Side-chain edits in a minibinder against Bifidobacterium DsrE

Target, the sulfur reduction protein DsrE (possibly one domain of it): MTDTLLESNPLILHASDLPEDVGRALRTAAAIVGDAECADTVLIVVNHTAISGLKTVSASDIPDGVGLVACAAAMRSHQIGEEDIPEIVRIVPSGMVFLAQMQPVQSGYIRL

Starting minibinder, 70 residues: MVRVFITANGRSMVVEGTVEEVIRKLEKEVRDGKDLSFEQKEQLRIHIRLIREAKESGFDNFDVLIILNN

Structure prediction before any mutation:
Amino acid sequence: MTDTLLESNPLILHASDLPEDVGRALRTAAAIVGDAECADTVLIVVNHTAISGLKTVSASDIPDGVGLVACAAAMRSHQIGEEDIPEIVRIVPSGMVFLAQMQPVQSGYIRL
Amino acid sequence: MVRVFITANGRSMVVEGTVEEVIRKLEKEVRDGKDLSFEQKEQLRIHIRLIREAKESGFDNFDVLIILNN
């Protein structure tokens, strides 16, 4: 699932400030992928102080076409283990490195 | 405050303001932009919808990067 999202110029939503930004980003992403005239795929990249918002996400909150990407460094800094978040969340070593790698293939970027 | 950074045709511009002000300015570019292709204008329309969706989800302070492809 996540590999398919990476193969299609995804829109990037970057949640970095507040834990509640994760839930709001999920609602935004749901509206975007539900609109035939918007992006087909969205990746929500979560790092920094927003990372704690992943603890309140269930797999049912993540629509088809939407992926969540978690920064492992931020998870460590906030003492969040892999067991604390849904299995379908992709964990990357560094959210900022992942964002840099996505720039050539993303369709857009919104820092929330 | 919303800041939209737009790159198109080798040029860059910044549009900023409230969500409503930004949408109005972008809609003007869709309507009146003479240097933008049909596809670039379609990309702008998509981003206007994205900006509205972010506002409706509770975001009033965010940045957007738009790269308009030929």
């Amino acid at each position: 699932m996540t590999d398919t999202l990476l193969e299609s110029n995804p829109l990037i939503l970057h949640a970095s400030d507040l834990p509640e930004d994760v839930g709001r980003a999920l609602r935004t992403a749901a509206a975007i992928v539900g609109d035939a005239e918007c992006a087909d795929t969205v990746l929500i990249v979560v790092n920094h102080t927003a990372i704690s918002g992943l603890k309140t996400v269930s797999a049912s909150d993540i629509p088809d076409g939407v992926g969540l990407v978690a920064c492992a460094a931020a998870m460590r800094s906030h003492q969040i283990g892999e067991e604390d978040i849904p299995e379908i969340v992709r964990i990357v070593p560094s959210g900022m490195v992942f964002l840099a790698q996505m720039q050539p293939v993303q369709s857009g970027y919104i820092r929330l | 405050m919303v800041r939209v950074f737009i790159t198109a045709n080798g040029r860059s511009m910044v549009v900023e303001g409230t969500v409503e002000e930004v949408i109005r300015k972008l809609e003007k570019e869709v309507r009146d932009g003479k240097d933008l292709s049909f596809e670039q204008k379609e990309q702008l329309r998509i981003h206007i919808r994205l900006i509205r969706e972010a506002k409706e989800s509770g975001f009033d302070n965010f940045d957007v990067l738009i790269i308009l492809n030929n």

The site on DsrE had a helical side, running from D21 to I32 and continuing into a loop with D35 and C38, and a strand side comprising L11 and Y109 to R111, followed by L112. The binder's second helix lay against the helical side, the loop after it reached target R24, and its third strand paired with the target's strand through backbone hydrogen bonds.

All structures and binding outcomes here came from predictions of the interface and its quality, and none was checked by experiment. Each mutant was compared with the parent sequence, meaning the best design up to that point.

1. S57D, in the binder's second helix, was expected to give a weaker binder. Serine had packed against target T28 and hydrogen-bonded to it, while its backbone bonded to target R27. The mutant could not be placed reliably, so its contacts were unknown. Despite the target's nearby arginines, a carboxylate may have been costly to bury against T28.

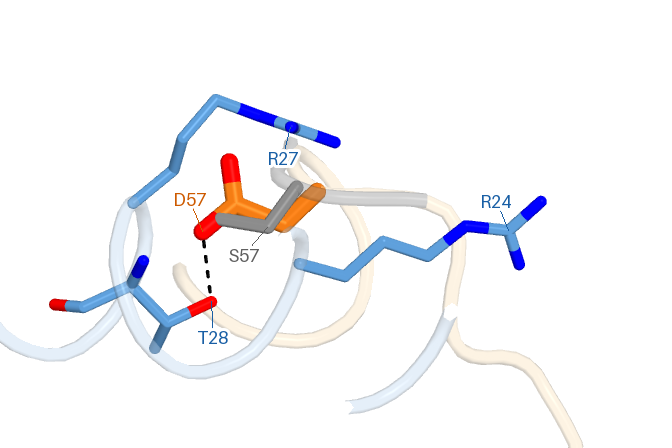
S57D beside target R24, R27 and T28, with the old side chain in gray, the new one in orange and target residues in blue. Here and below, any dashes link polar atoms that lie close in one sampled model; the text goes by what most predictions agree on, which may be fewer bonds.

2. With D63E in the third strand, the design was expected to be a weaker binder. Aspartate had held target R111 through both a backbone hydrogen bond and a salt bridge. Glutamate kept the charge, so its extra length and flexibility may have been the problem, though no dependable complex emerged to show this.

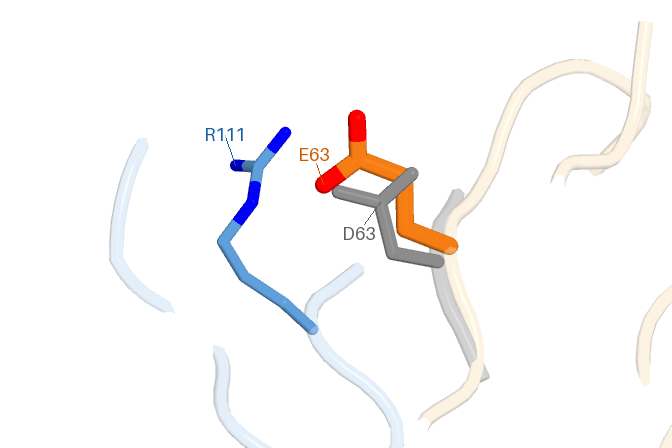
D63E with target R111.

3. V64L, one position along the strand, was also expected to make a weaker binder. Valine had rested against target I110, whereas the leucine mutant's placement was uncertain. Beta-branched residues such as valine favor strands, and leucine may have supported the local shape less well.

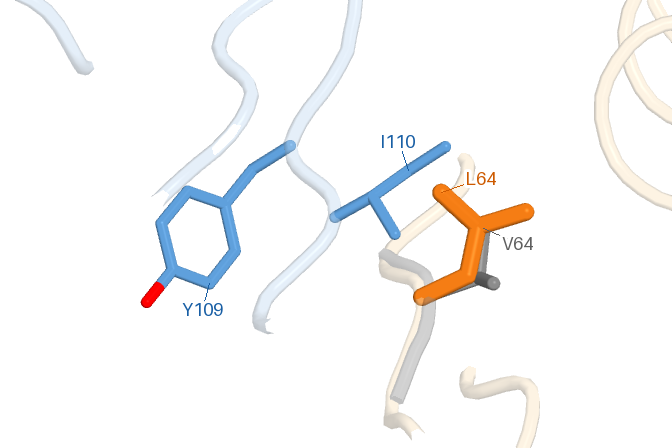
V64L, laid onto the earlier design's pose, with target Y109 and I110.

4. The R49F mutant, edited in the second helix, was expected to be a weaker binder than the parent sequence. Arginine had formed a salt bridge with target D35 and leaned on target C38. No convincing binding arrangement was found with phenylalanine, plausibly because the ring offered that acidic loop no charged partner.

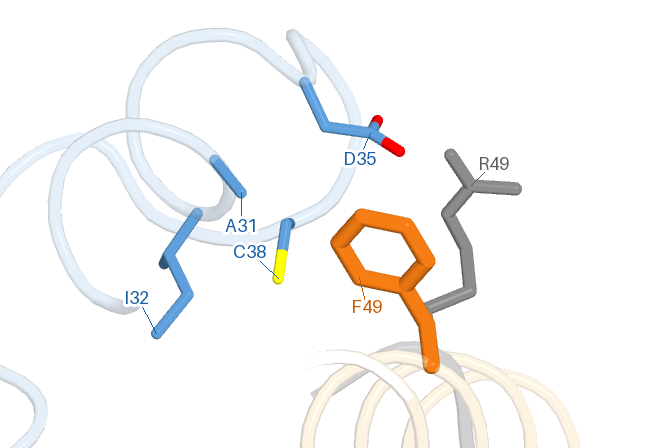
R49F near target A31, I32, D35 and C38.

5. E53N in the second helix and L65K in the third strand together left the expected binding about the same. Glutamate had packed against target A31, while asparagine only grazed target T28, A31, I32 and C38. Lysine kept leucine's backbone hydrogen bond to target Y109, an interaction that needs no particular side chain. Neither edit was kept.

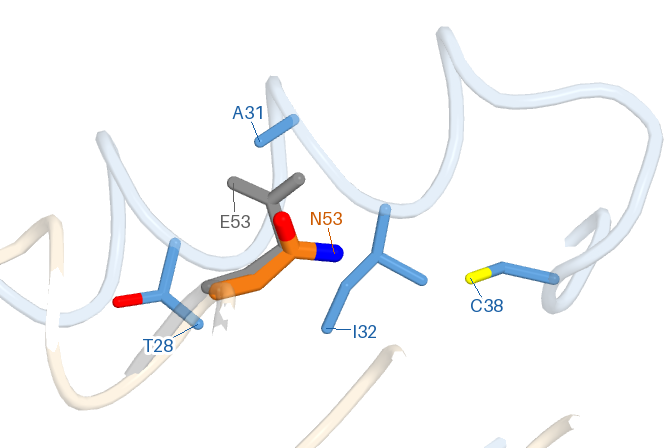
E53N among target T28, A31, I32 and C38.

6. Combining K25F in the first helix with N70D at the C-terminus gave a design expected to bind about as well as the parent sequence. Neither position touched the target consistently, before or after. Elsewhere, binder R49 gained packing against target D35, binder L50 traded target C38 for I110, and binder G58 lost its backbone hydrogen bond to target R24. These shifts may have offset one another, and both edits were dropped.

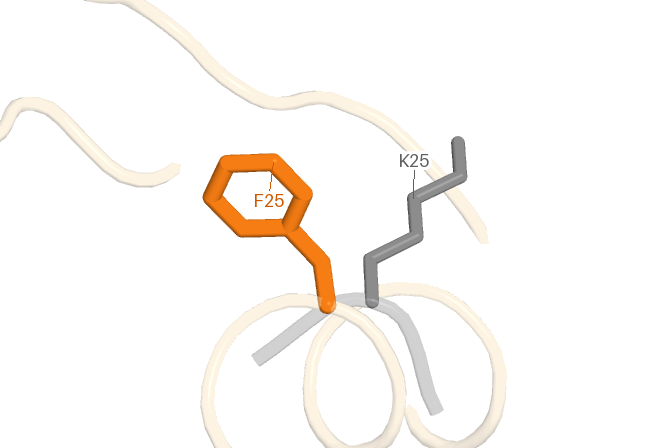
K25F, with no target residue close enough to be drawn.

7. A weaker binder was expected from A54W, in the second helix. Alanine had only brushed target T28, and the tryptophan mutant had no trustworthy placement. The large, rigid indole probably exceeded whatever room lay around the methyl group.

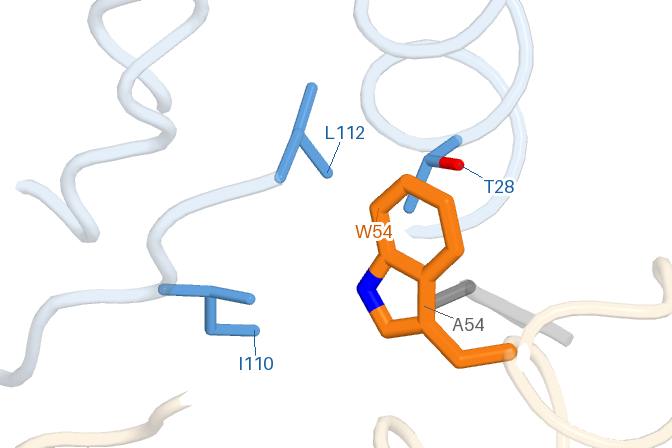
A54W with target T28, I110 and L112.

8. F59H, in the loop after the second helix, was expected to yield a weaker binder. Phenylalanine had bridged both sides of the site, touching target D21, R24, A25 and L112. Histidine's contacts could not be established, but a smaller, more polar ring would probably have covered that patch less well.

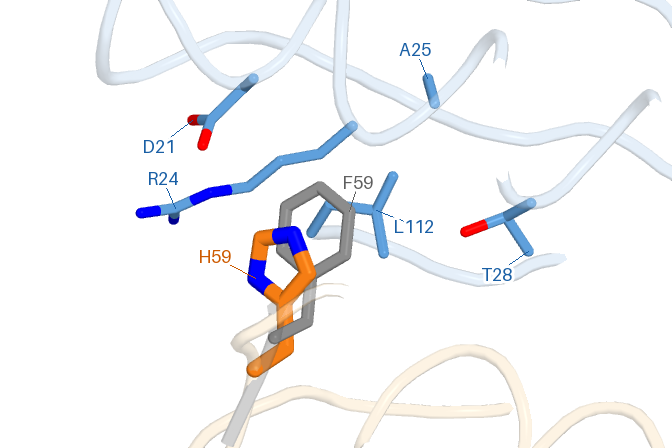
F59H among target D21, R24, A25, T28 and L112.

9. Back in the second helix, the S57L mutant was expected to be a weaker binder. Serine had sat closely against target R27 and T28, and with leucine the complex was too uncertain to read. A bulky, wholly nonpolar side chain may have been a poor match for this polar spot.

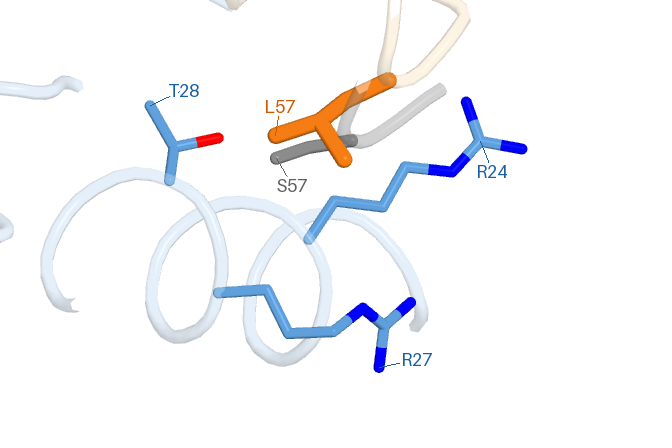
S57L beside target R24, R27 and T28.

10. For V64Y, in the third strand, the expectation was a weaker binder. No reliable model showed what replaced valine's packing against target I110. Tyrosine generally suits strands, so this result and that of V64L together pointed to limited space as the simpler explanation.

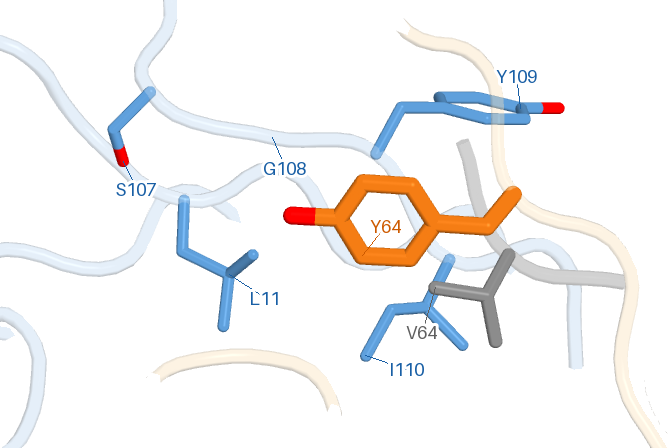
V64Y with target L11, S107, G108, Y109 and I110.

11. S57N, in the second helix, was expected to give a stronger binder, and this mutant became the parent sequence. Asparagine packed against target R27 and T28 but retained none of serine's hydrogen bonds, so those bonds appeared dispensable. Set beside aspartate and leucine, it suggested a preference for a modestly sized, neutral, polar residue, although the contacts alone did not fully explain the gain.

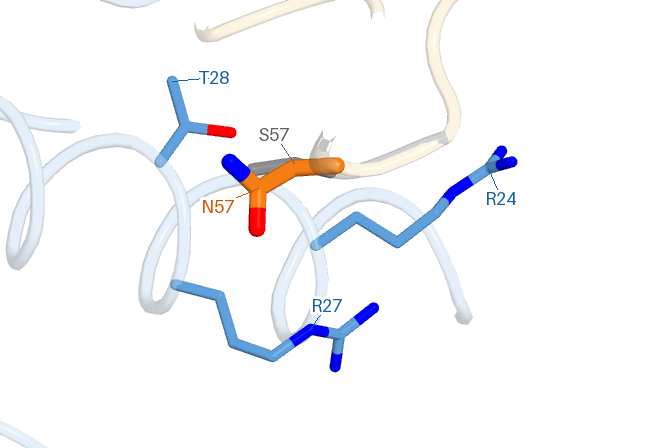
S57N beside target R24, R27 and T28.

12. The mutant carrying F59I in the loop and N61S in the third strand was expected to be a far weaker binder. Phenylalanine had covered target D21, R24, A25 and L112, whereas asparagine had scarcely reached L112. The double mutant could not be positioned with confidence. Loss of the aromatic ring was the likelier cause, but the two edits were not tested separately.

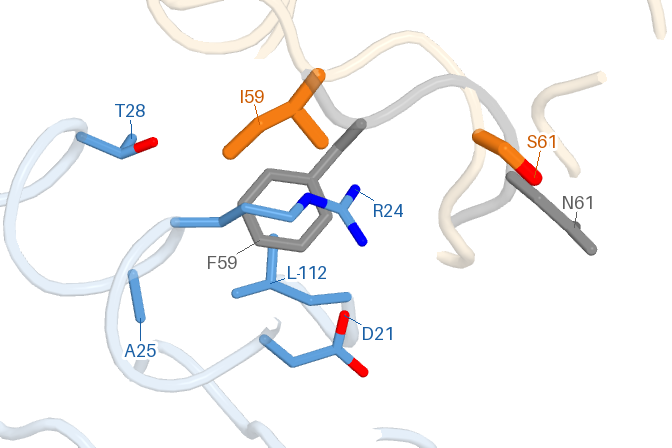
F59I and N61S with target D21, R24, A25, T28 and L112.

13. With E53H in the second helix, the design was expected to be a far stronger binder, and the edit was carried forward alongside S57N. In the parent sequence, glutamate had made only glancing contact with target T28 and A31. Histidine packed against target A31, I32 and D35 and hydrogen-bonded to D35. Its ring seemed to suit a spot that was partly nonpolar and partly acidic, where glutamate may have been repelled. Removing the charge was probably not enough, since the earlier mutant containing E53N had made no headway. The gain came despite the loss of binder G58's backbone bond to target R24.

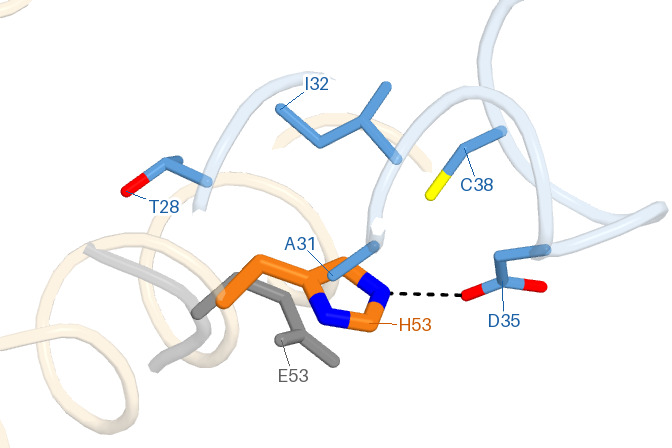
E53H among target T28, A31, I32, D35 and C38.

14. R52K, also in the second helix, made no appreciable difference to expected binding. Neither arginine nor lysine had a lasting contact with the target, and the swap preserved the positive charge, which probably explained the indifference. The parent sequence stayed as it was.

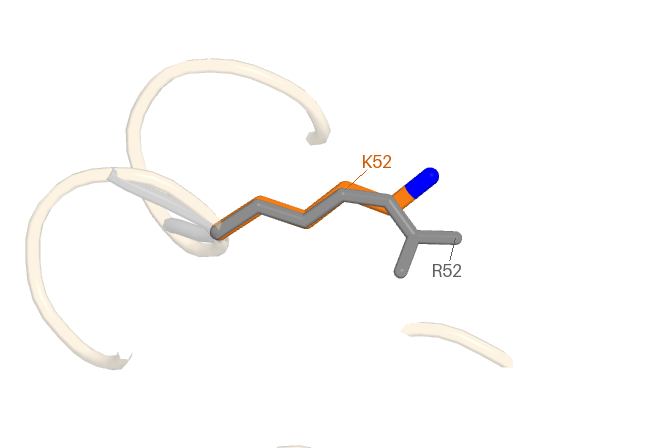
R52K, with no target residue near enough to be shown.

15. The loop edit F59L was expected to produce a weaker binder. Leucine still touched target R24 and L112 but no longer reached D21 or A25, and binder F62 also lost its packing against target L112. Hydrophobicity alone therefore seemed insufficient. As with the histidine and isoleucine mutants, the likely deficit was phenylalanine's broad, flat, nonpolar face.

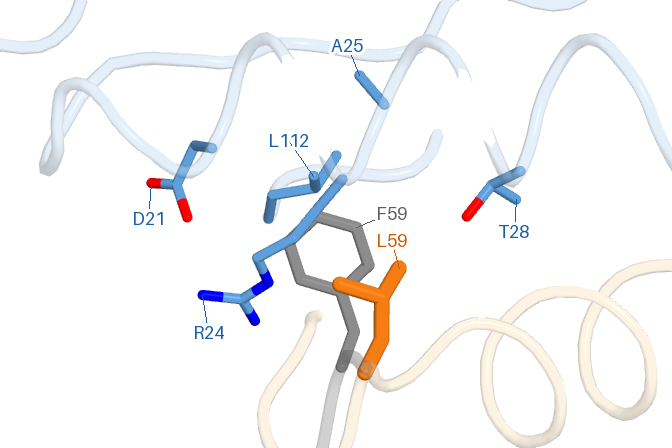
F59L among target D21, R24, A25, T28 and L112.

16. L50Y and A54L, a turn apart in the second helix, were together expected to make a stronger binder, and both were kept. Tyrosine preserved leucine's contacts with target L11, I32 and C38 and added I110. At binder position 54, leucine packed against target T28 and I110, where alanine had only skimmed T28. Binder G58 also regained its backbone bond to target R24. The pair probably filled the space between the target's helix and strand more completely, without the bulk of tryptophan at 54, but neither edit could be credited alone.

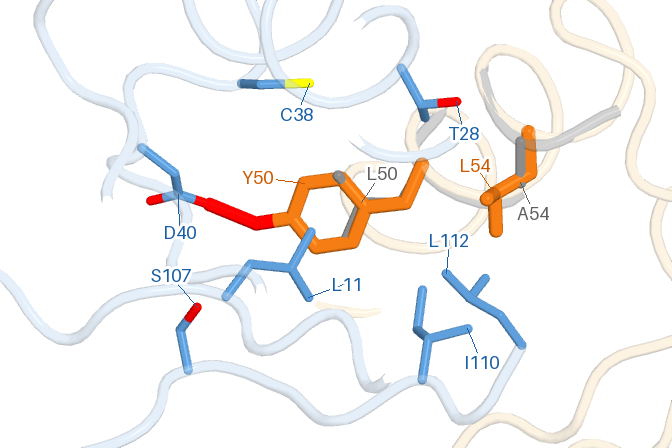
L50Y and A54L with target L11, T28, C38, D40, S107, I110 and L112.

The best design overall carried L50Y, E53H, A54L and S57N, and was expected to be a far stronger binder than the starting sequence, with a confidently predicted interface.

Its sequence: MVRVFITANGRSMVVEGTVEEVIRKLEKEVRDGKDLSFEQKEQLRIHIRYIRHLKENGFDNFDVLIILNN

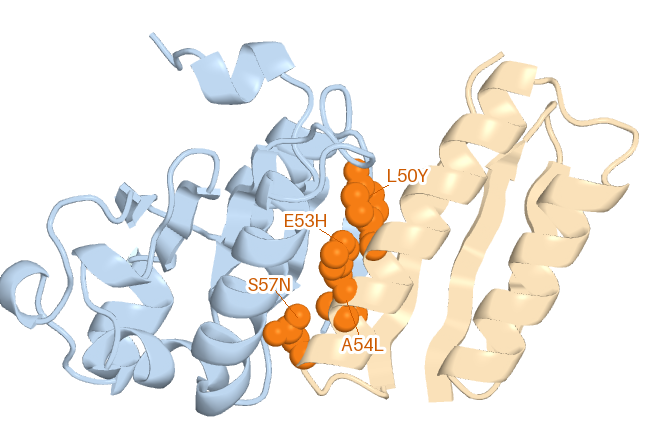
The whole final complex, with the target in pale blue, the binder in pale orange and the side chains that differ from the start as orange spheres.

Along the binder's second helix, the predictions favored partners for target D35: arginine at 49 for a salt bridge, and histidine at 53 for a hydrogen bond with ring packing. They favored tyrosine at 50 and leucine at 54 as a pair reaching target I110, and neutral, polar asparagine at 57 against target R27 and T28. In the loop, phenylalanine at 59 was preferred for spanning the two sides of the site. In the third strand, the favored arrangement had F62 and a compact valine at 64 against target I110, with the backbones of 63 and 65 paired to target R111 and Y109.

The predictions argued against phenylalanine at binder position 49, tryptophan at 54, aspartate or leucine at 57, smaller or more polar replacements at 59, glutamate at 63 and larger side chains at 64. Edits away from the target's surface offered little, so the predicted priority for this site was to preserve the strand pairing and match each contacting side chain's size and polarity to its own patch.